# Shaping a minibinder for the sporulation protein YyaC

Our target is the bacterial sporulation protein YyaC, possibly just one domain of it: MPVYYDSREFMTPDLIGSDISRILDKNIGATQKLVILCIGSDRSTGDCLGPLIGYKLAQLISPSDDVAVFGTLSHPVHAVNLLETINRIHRIYNDPFIIAIDASLGRRDHIGYITLGSGALRPGLGVKKKLPEVGDIHITGIVNLSGGVDTVILQTTRLATIMTLADAIASGLSKAIHSVTCQASCPLL

We start from this helical, 85-residue minibinder: SRAEELLARIRNHPRLESMSSDERVVLYASLPKELRLPGSMKLLPRAAKRVKRAFERRGGDFEAFRRRMVEIGRKVLEAIRREDQ

Predicted structure:
């Protein structure tokens, strides 16, 4: 079962940072490269969450952080190039640990929530084509209502929702990345 | 809300500037219940428990660590109260 965080809550970046740090401490091996794969496009507010997170992460991580980020506003990873990008990641890195990030749709009371879960993500919820599953763990931001009967009448996704989600996810991720790289977050220091 | 404003002041307080996410999680989990926002009530205890388990796997004294976080939280709240007077 994934963990749900309210992106609007002030403590959320620290909760996410702490939880991801625990997962990385337990699961990432000494020779594994940490890879952040941000999935989406820059062409609509409903699909830009991933690239926006990648953009923000590039500004938050330091050169000393041992991490690779794929998917930014300038170089998005979207449905057209996702499979190629996954293949390239596995060619560059022998045994990558991948955190996959994408927007998702959900219930009204979950709009603005972040999900963190173990296992692969099937990107592009609401896309006509099935895309490959990816990631050792996944993060989603719930950007709008999931559609059944009336998907045509759904409102355009609000930019404010996207920005709040992106800020919380990028902040939490950067804290966890820094912690793993520097080991400075260890309570025993 | 008043709770949200106070939490923001705690989060941004200079004493917390160098603290890790783990330290902050345990500190937030120790704050008075009046400051616990409804959405965070389930997540904070679970996150603090995960920090505790990680601490114990490494042989650390989590209760001493927790007591330090409680004391920092108390001092920060006291400092904010003095500033408001």
């Amino acid at each position: 079962m994934p963990v749900y965080y309210d992106s609007r809550e002030f403590m959320t970046p620290d909760l996410i940072g702490s939880d991801i740090s625990r997962i990385l401490d337990k699961n990432i091996g000494a020779t594994q490269k940490l890879v952040i794969l941000c999935i989406g496009s820059d062409r609509s507010t409903g699909d830009c969450l991933g690239p926006l997170i990648g953009y923000k992460l590039a500004q938050l991580i330091s050169p000393s952080d041992d991490v690779a980020v794929f998917g930014t506003l300038s170089h998005p990873v979207h449905a057209v190039n996702l499979l190629e990008t996954i293949n390239r990641i596995h060619r560059i890195y022998n045994d990558p640990f991948i955190i996959a990030i994408d927007a998702s749709l959900g219930r009204r009371d979950h709009i603005g929530y972040i999900t963190l879960g173990s296992g692969a993500l099937r990107p592009g919820l609401g896309v006509k084509k099935k895309l490959p599953e990816v990631g050792d763990i996944h993060i989603t931001g719930i950007v709008n209502l999931s559609g059944g009967v009336d998907t045509v009448i759904l409102q355009t996704t609000r930019l404010a929702t996207i920005m709040t989600l992106a800020d919380a996810i990028a902040s939490g991720l950067s804290k966890a990345i820094h912690s793993v790289t520097c080991q400075a977050s260890c309570p025993l220091l | 809300s008043r709770a949200e404003e106070l939490l923001a002041r705690i989060r941004n307080h200079p004493r917390l500037e160098s603290m890790s996410s783990d330290e902050r999680v345990v500190l937030y989990a120790s704050l008075p219940k009046e400051l616990r926002l409804p959405g965070s009530m389930k997540l904070l205890p679970r996150a603090a428990k995960r920090v505790k388990r990680a601490f114990e796997r490494r042989g650390g004294d989590f209760e001493a660590f927790r007591r330090r976080m409680v004391e920092i939280g108390r001092k920060v709240l006291e400092a904010i109260r003095r500033e408001d007077q």

The site centers on a helical stretch of the target carrying M11, D14, L15, S18, D19 and R22. Nearby are a strand with V3 and Y5, a loop with E9 and F10, and the tail, P187 to L189. Every structure and binding effect here is computed, not measured.

## Design 1

We change D to E at position 22 and R to I at position 58. Binder D22 hydrogen-bonds to target S18 and forms a salt bridge with target R22, while R58 grazes the tail.

Computed binding goes down, so we keep the starting design. E22 retains the salt bridge but loses the hydrogen bond, and I58 rests on target L188. The longer acid may fit less well, though either substitution could be responsible.

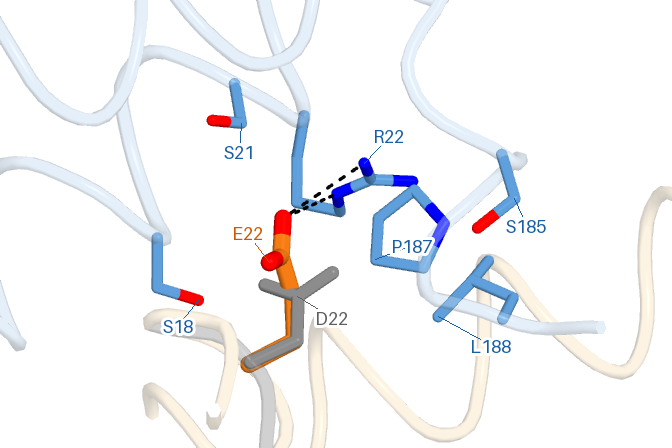
D to E at position 22 near target S18 and R22, with the old side chain gray, the new orange and target residues blue. These views use one predicted model apiece and draw its polar contacts as dashes; the text follows the consensus of the predictions, so the two can differ.

## Design 2

Next is A to E at position 8, where the alanine sits against target F10.

Computed binding holds about level, and A8 stays. The glutamate hardly reaches F10, suggesting that this contact matters little.

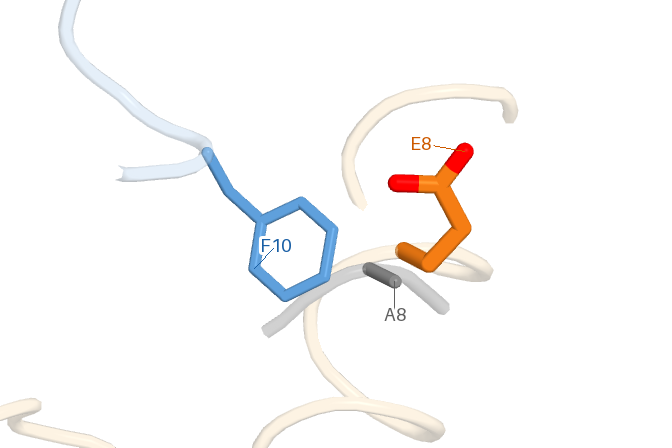
A to E at position 8, beside target F10.

## Design 3

We try G to K at position 39 and F to R at position 55. The loop glycine's backbone hydrogen-bonds to target E9, and F55 leans on target L188.

The pair underperforms badly in silico and is dropped. With no reliable binding arrangement, we can only speculate: arginine may suit the greasy tail poorly, or lysine may strain the loop.

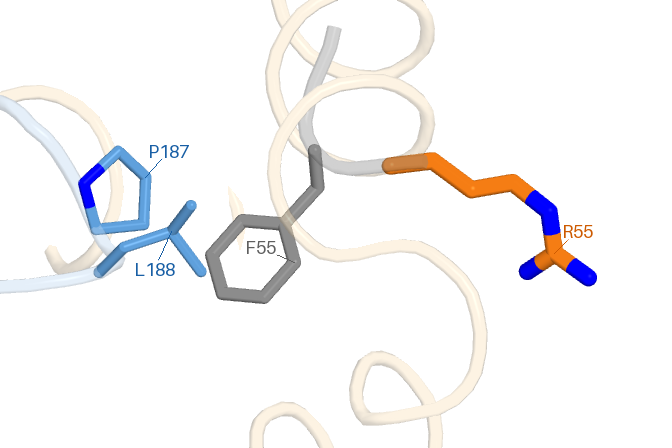
F to R at position 55, drawn on the earlier design's pose near target P187 and L188.

## Design 4

Now comes S to D at position 40, a loop residue brushing target E9 and M11.

Computed binding goes down sharply, so serine stays. The complex has no dependable placement, plausibly because a negative charge is unwelcome between acidic E9 and nonpolar M11.

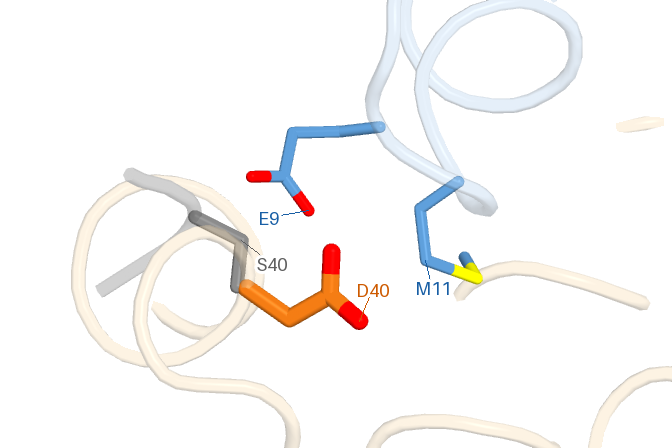
S to D at position 40, near target E9 and M11.

## Design 5

We combine R to D at position 11 with R to N at position 50. Binder R11 lies against target F10 and hydrogen-bonds to its backbone, while R50 forms a salt bridge with target D19.

This design heavily underperforms the running best in silico and is set aside. Its position on the target is uncertain. Removing positive charge near an acidic surface could hurt, but we cannot separate the substitutions here.

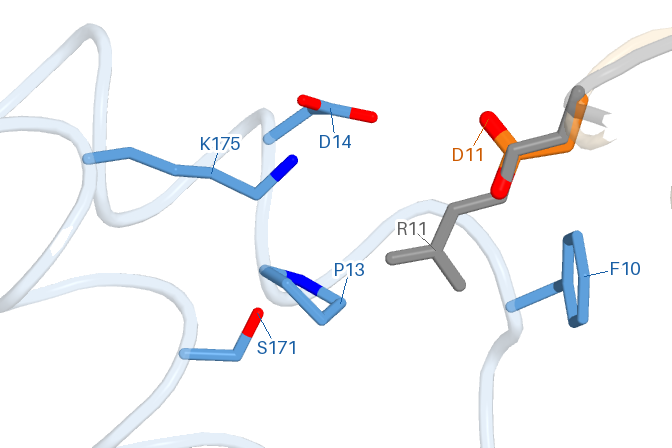
R to D at position 11, drawn on the earlier design's pose near target F10 and D14.

## Design 6

Here we make A to S at position 47 and F to L at position 55. A47 only skims target L15 and D19, and F55 contacts target L188.

Computed binding goes up, and both substitutions carry forward. S47 hydrogen-bonds to D19, while L55 touches both L188 and L189. A hydroxyl for the acid and a flexible hydrophobe for the tail could each contribute.

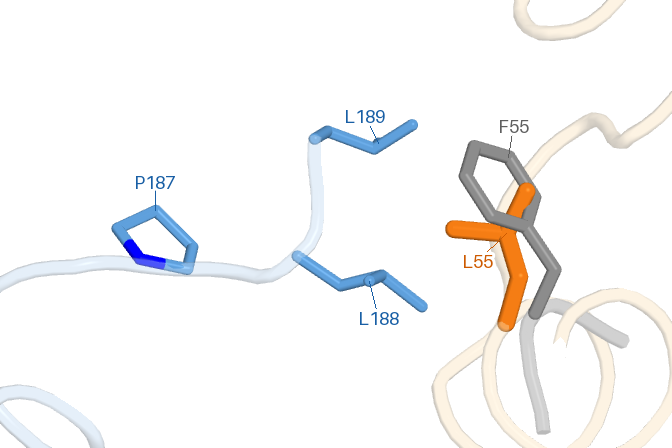
F to L at position 55, beside target P187, L188 and L189.

## Design 7

We try L to W at position 55 and R to F at position 58. L55 nestles against target L188 and L189. R58 now forms a salt bridge with target D25, although it also lies near the like-charged target R22.

In silico, the pair underperforms, and we keep neither. W55 shifts to target P187, and F58 meets L188. Added aromatic bulk apparently fails to repay the lost leucine packing and salt bridge.

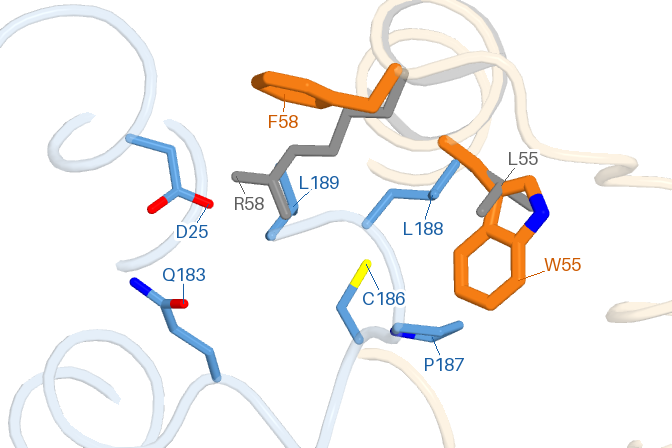
L to W at position 55 and R to F at position 58, near target D25 and P187 to L189.

## Design 8

We return to R to N at position 50, this time alone. The arginine pairs with target D19 and lies along target R22.

The design outperforms the running best in silico and replaces it. N50 still touches R22, and binder R46 takes over the D19 salt bridge. Removing a positive charge beside R22 may ease repulsion. This also points to position 11 as the trouble in design 5, although the background differs.

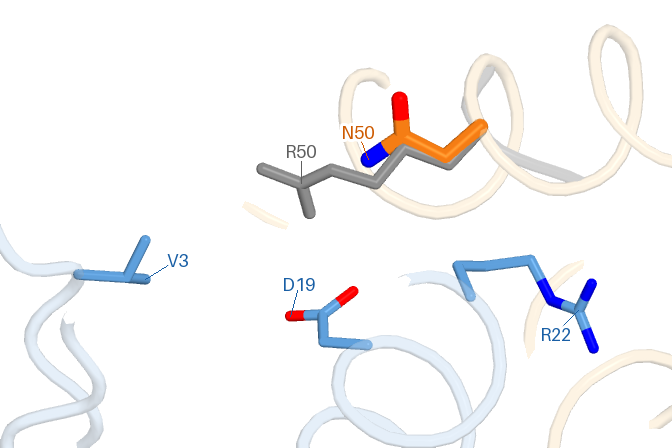
R to N at position 50, near target D19 and R22.

## Design 9

Next are Y to E at position 28 and L to S at position 44. Y28 covers target M11 and hydrogen-bonds to target D14, while L44 presses on target M11 and L15.

Computed binding goes down steeply, and both are discarded. No trustworthy complex emerges. Together they probably strip nonpolar cover from M11 and L15 while bringing an acid close to D14.

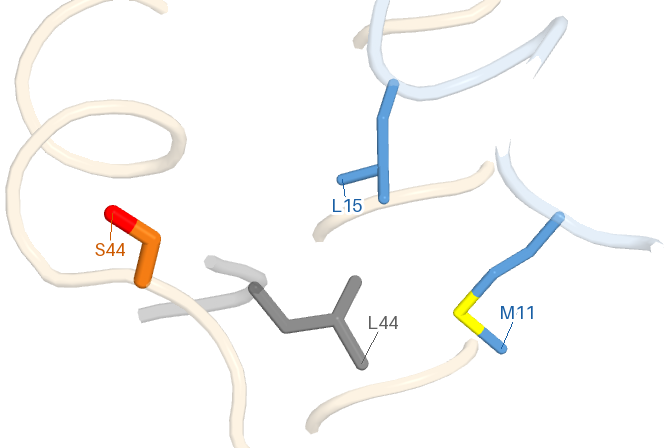
L to S at position 44, drawn on the earlier design's pose near target M11 and L15.

## Design 10

We swap E to R at position 4, which makes only glancing contact with target F10.

Up goes computed binding, and R4 joins the running best. It too just grazes F10, so the contacts do not explain the gain. A better charge match with nearby target E9 is one possibility.

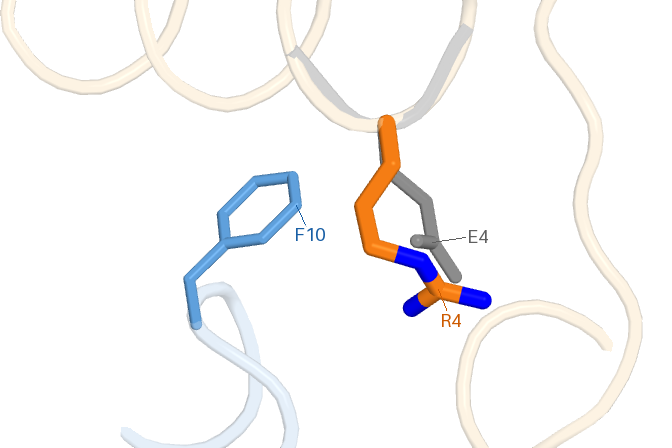
E to R at position 4, near target F10.

## Design 11

We pair L to I at position 7 with L to E at position 44. At this stage, L7 rests on target F10 and L44 on target L15.

The design underperforms in silico by a wide margin, so both leucines remain. I7 scarcely reaches target M11, and E44 lies against M11 instead of L15. A charge on this nonpolar patch is a likely cost, but position 7 loses packing too.

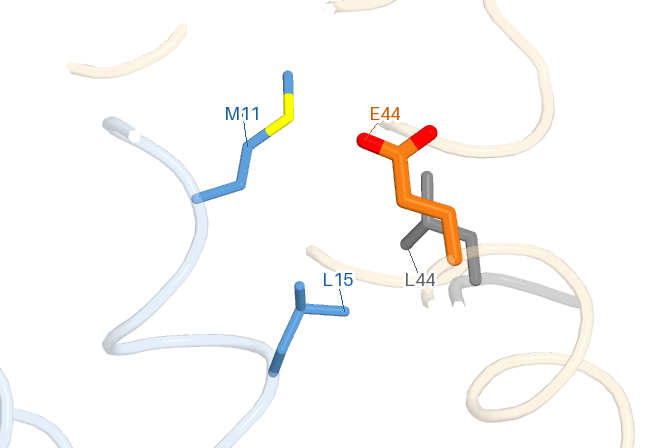
L to E at position 44, beside target M11 and L15.

## Design 12

Now we try F to L at position 65, whose ring meets target L189 from the binder's fourth helix.

Computed binding goes down, and we retain phenylalanine. Leucine makes no lasting target contact, presumably because it cannot reach as far.

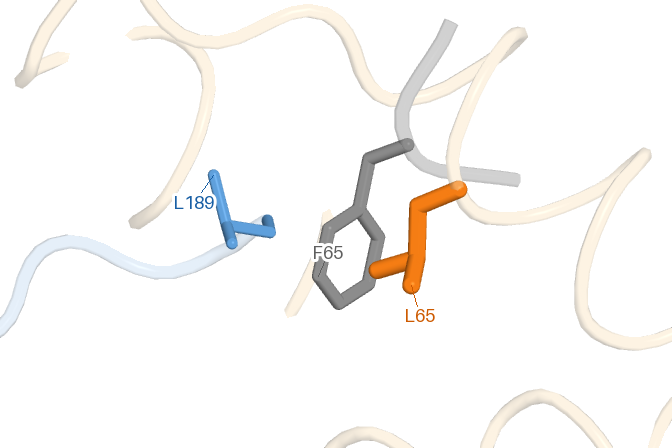
F to L at position 65, near target L189.

## Design 13

We make G to T at position 39 and S to T at position 47. G39 now only brushes target E9, and S47 hydrogen-bonds to target D19.

In silico, it is roughly a tie, leaving the running best unchanged. T39 hydrogen-bonds to E9, while T47 keeps the D19 bond and adds contact with target L15. Losses elsewhere, including binder R24's salt bridge with target D14, may offset these gains.

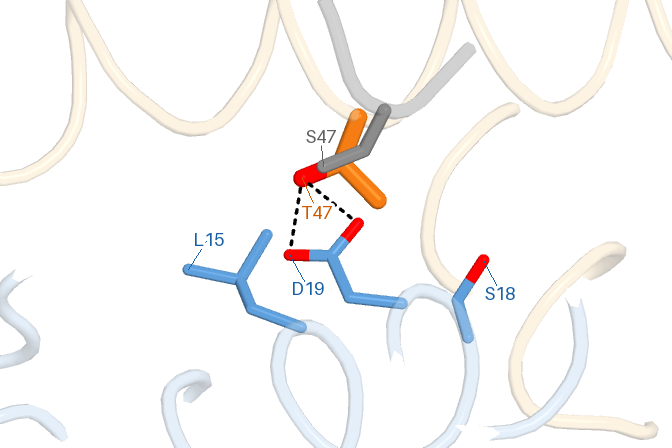
S to T at position 47, near target L15, S18 and D19.

## Design 14

We combine S to T at position 40 with M to A at position 41. S40 now hydrogen-bonds to target E9 and the backbone of target D6, and M41 touches target M11.

This pair outperforms the running best in silico and is kept. T40 trades the hydrogen bonds for packing against target E9, M11 and L15, while A41 has no persistent target contact. Threonine's methyl group may suit the nonpolar patch, with alanine making room, but neither is tested alone.

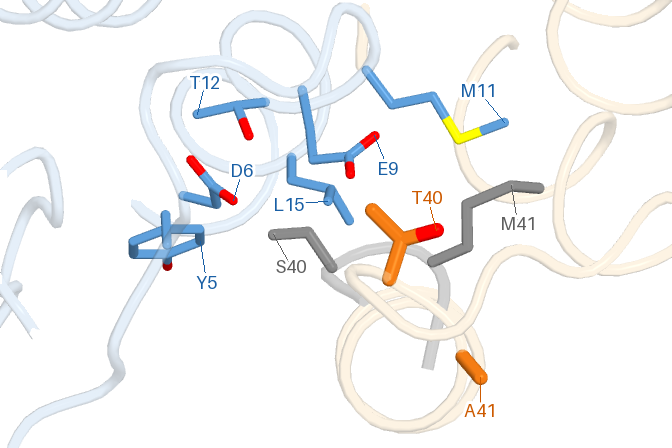
S to T at position 40 and M to A at position 41, near target E9, M11 and L15.

## Design 15

We try S to T at position 21, where the binder's serine lies against target D14, G17 and S18.

Computed binding barely moves, so serine stays. Threonine adds contact with target K175 and a hydrogen bond to the S18 backbone, but binder V25 loses touch with D14, perhaps canceling the benefit.

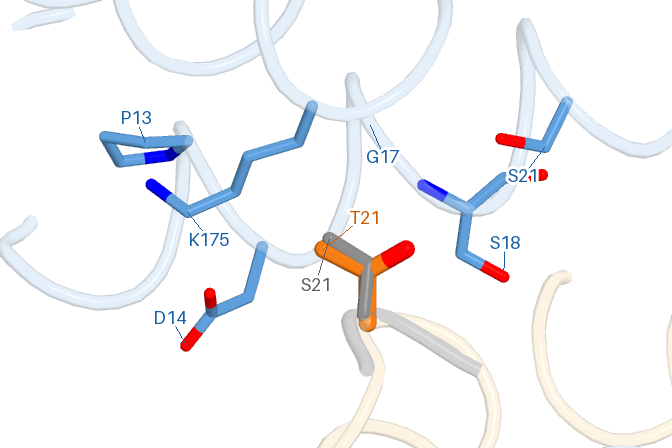
S to T at position 21, near target D14, G17, S18 and K175.

## What the predictions favor

The overall best is design 14: SRARELLARIRNHPRLESMSSDERVVLYASLPKELRLPGTAKLLPRSAKNVKRALERRGGDFEAFRRRMVEIGRKVLEAIRREDQ

It carries R4, T40, A41, S47, N50 and L55, and far outperforms the start in silico. In its confidently predicted interface, binder R4 forms a salt bridge with target E9.

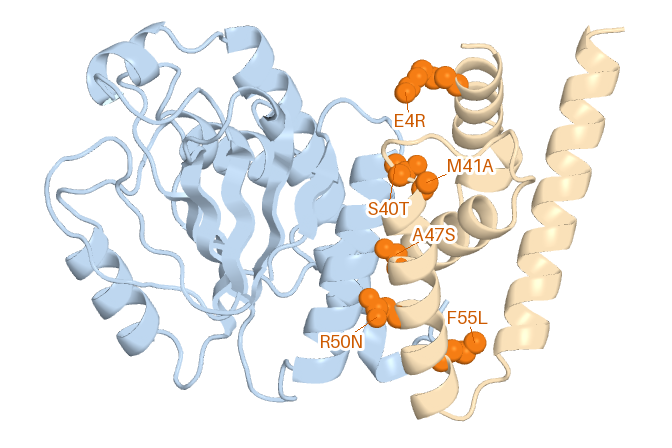
The final complex, with the target pale blue, the binder pale orange and side chains that differ from the start as orange spheres.

The predictions favor nonpolar cover for target M11 and L15, supplied by binder L7, V25, Y28, L43 and L44, with a small, uncharged threonine at position 40. At the target's tail, they favor leucine at binder position 55 and phenylalanine's reach at 65.

Around these patches, the target's acids are met by hydroxyls or positive charges: binder Y28 and R24 at D14, S47 at D19, R4 at E9, and R57 and R58 at D25. Binder R11 holds the backbone of target F10. Beside target R22, the favored design has an aspartate at position 22 and a neutral asparagine at 50.

The predictions argue against aspartate at binder position 40 and a smaller leucine at 65. More tentatively, since these substitutions come in pairs, they discourage acids at 11 and 28, polar residues at 44, arginine or tryptophan at 55, and hydrophobes at 58.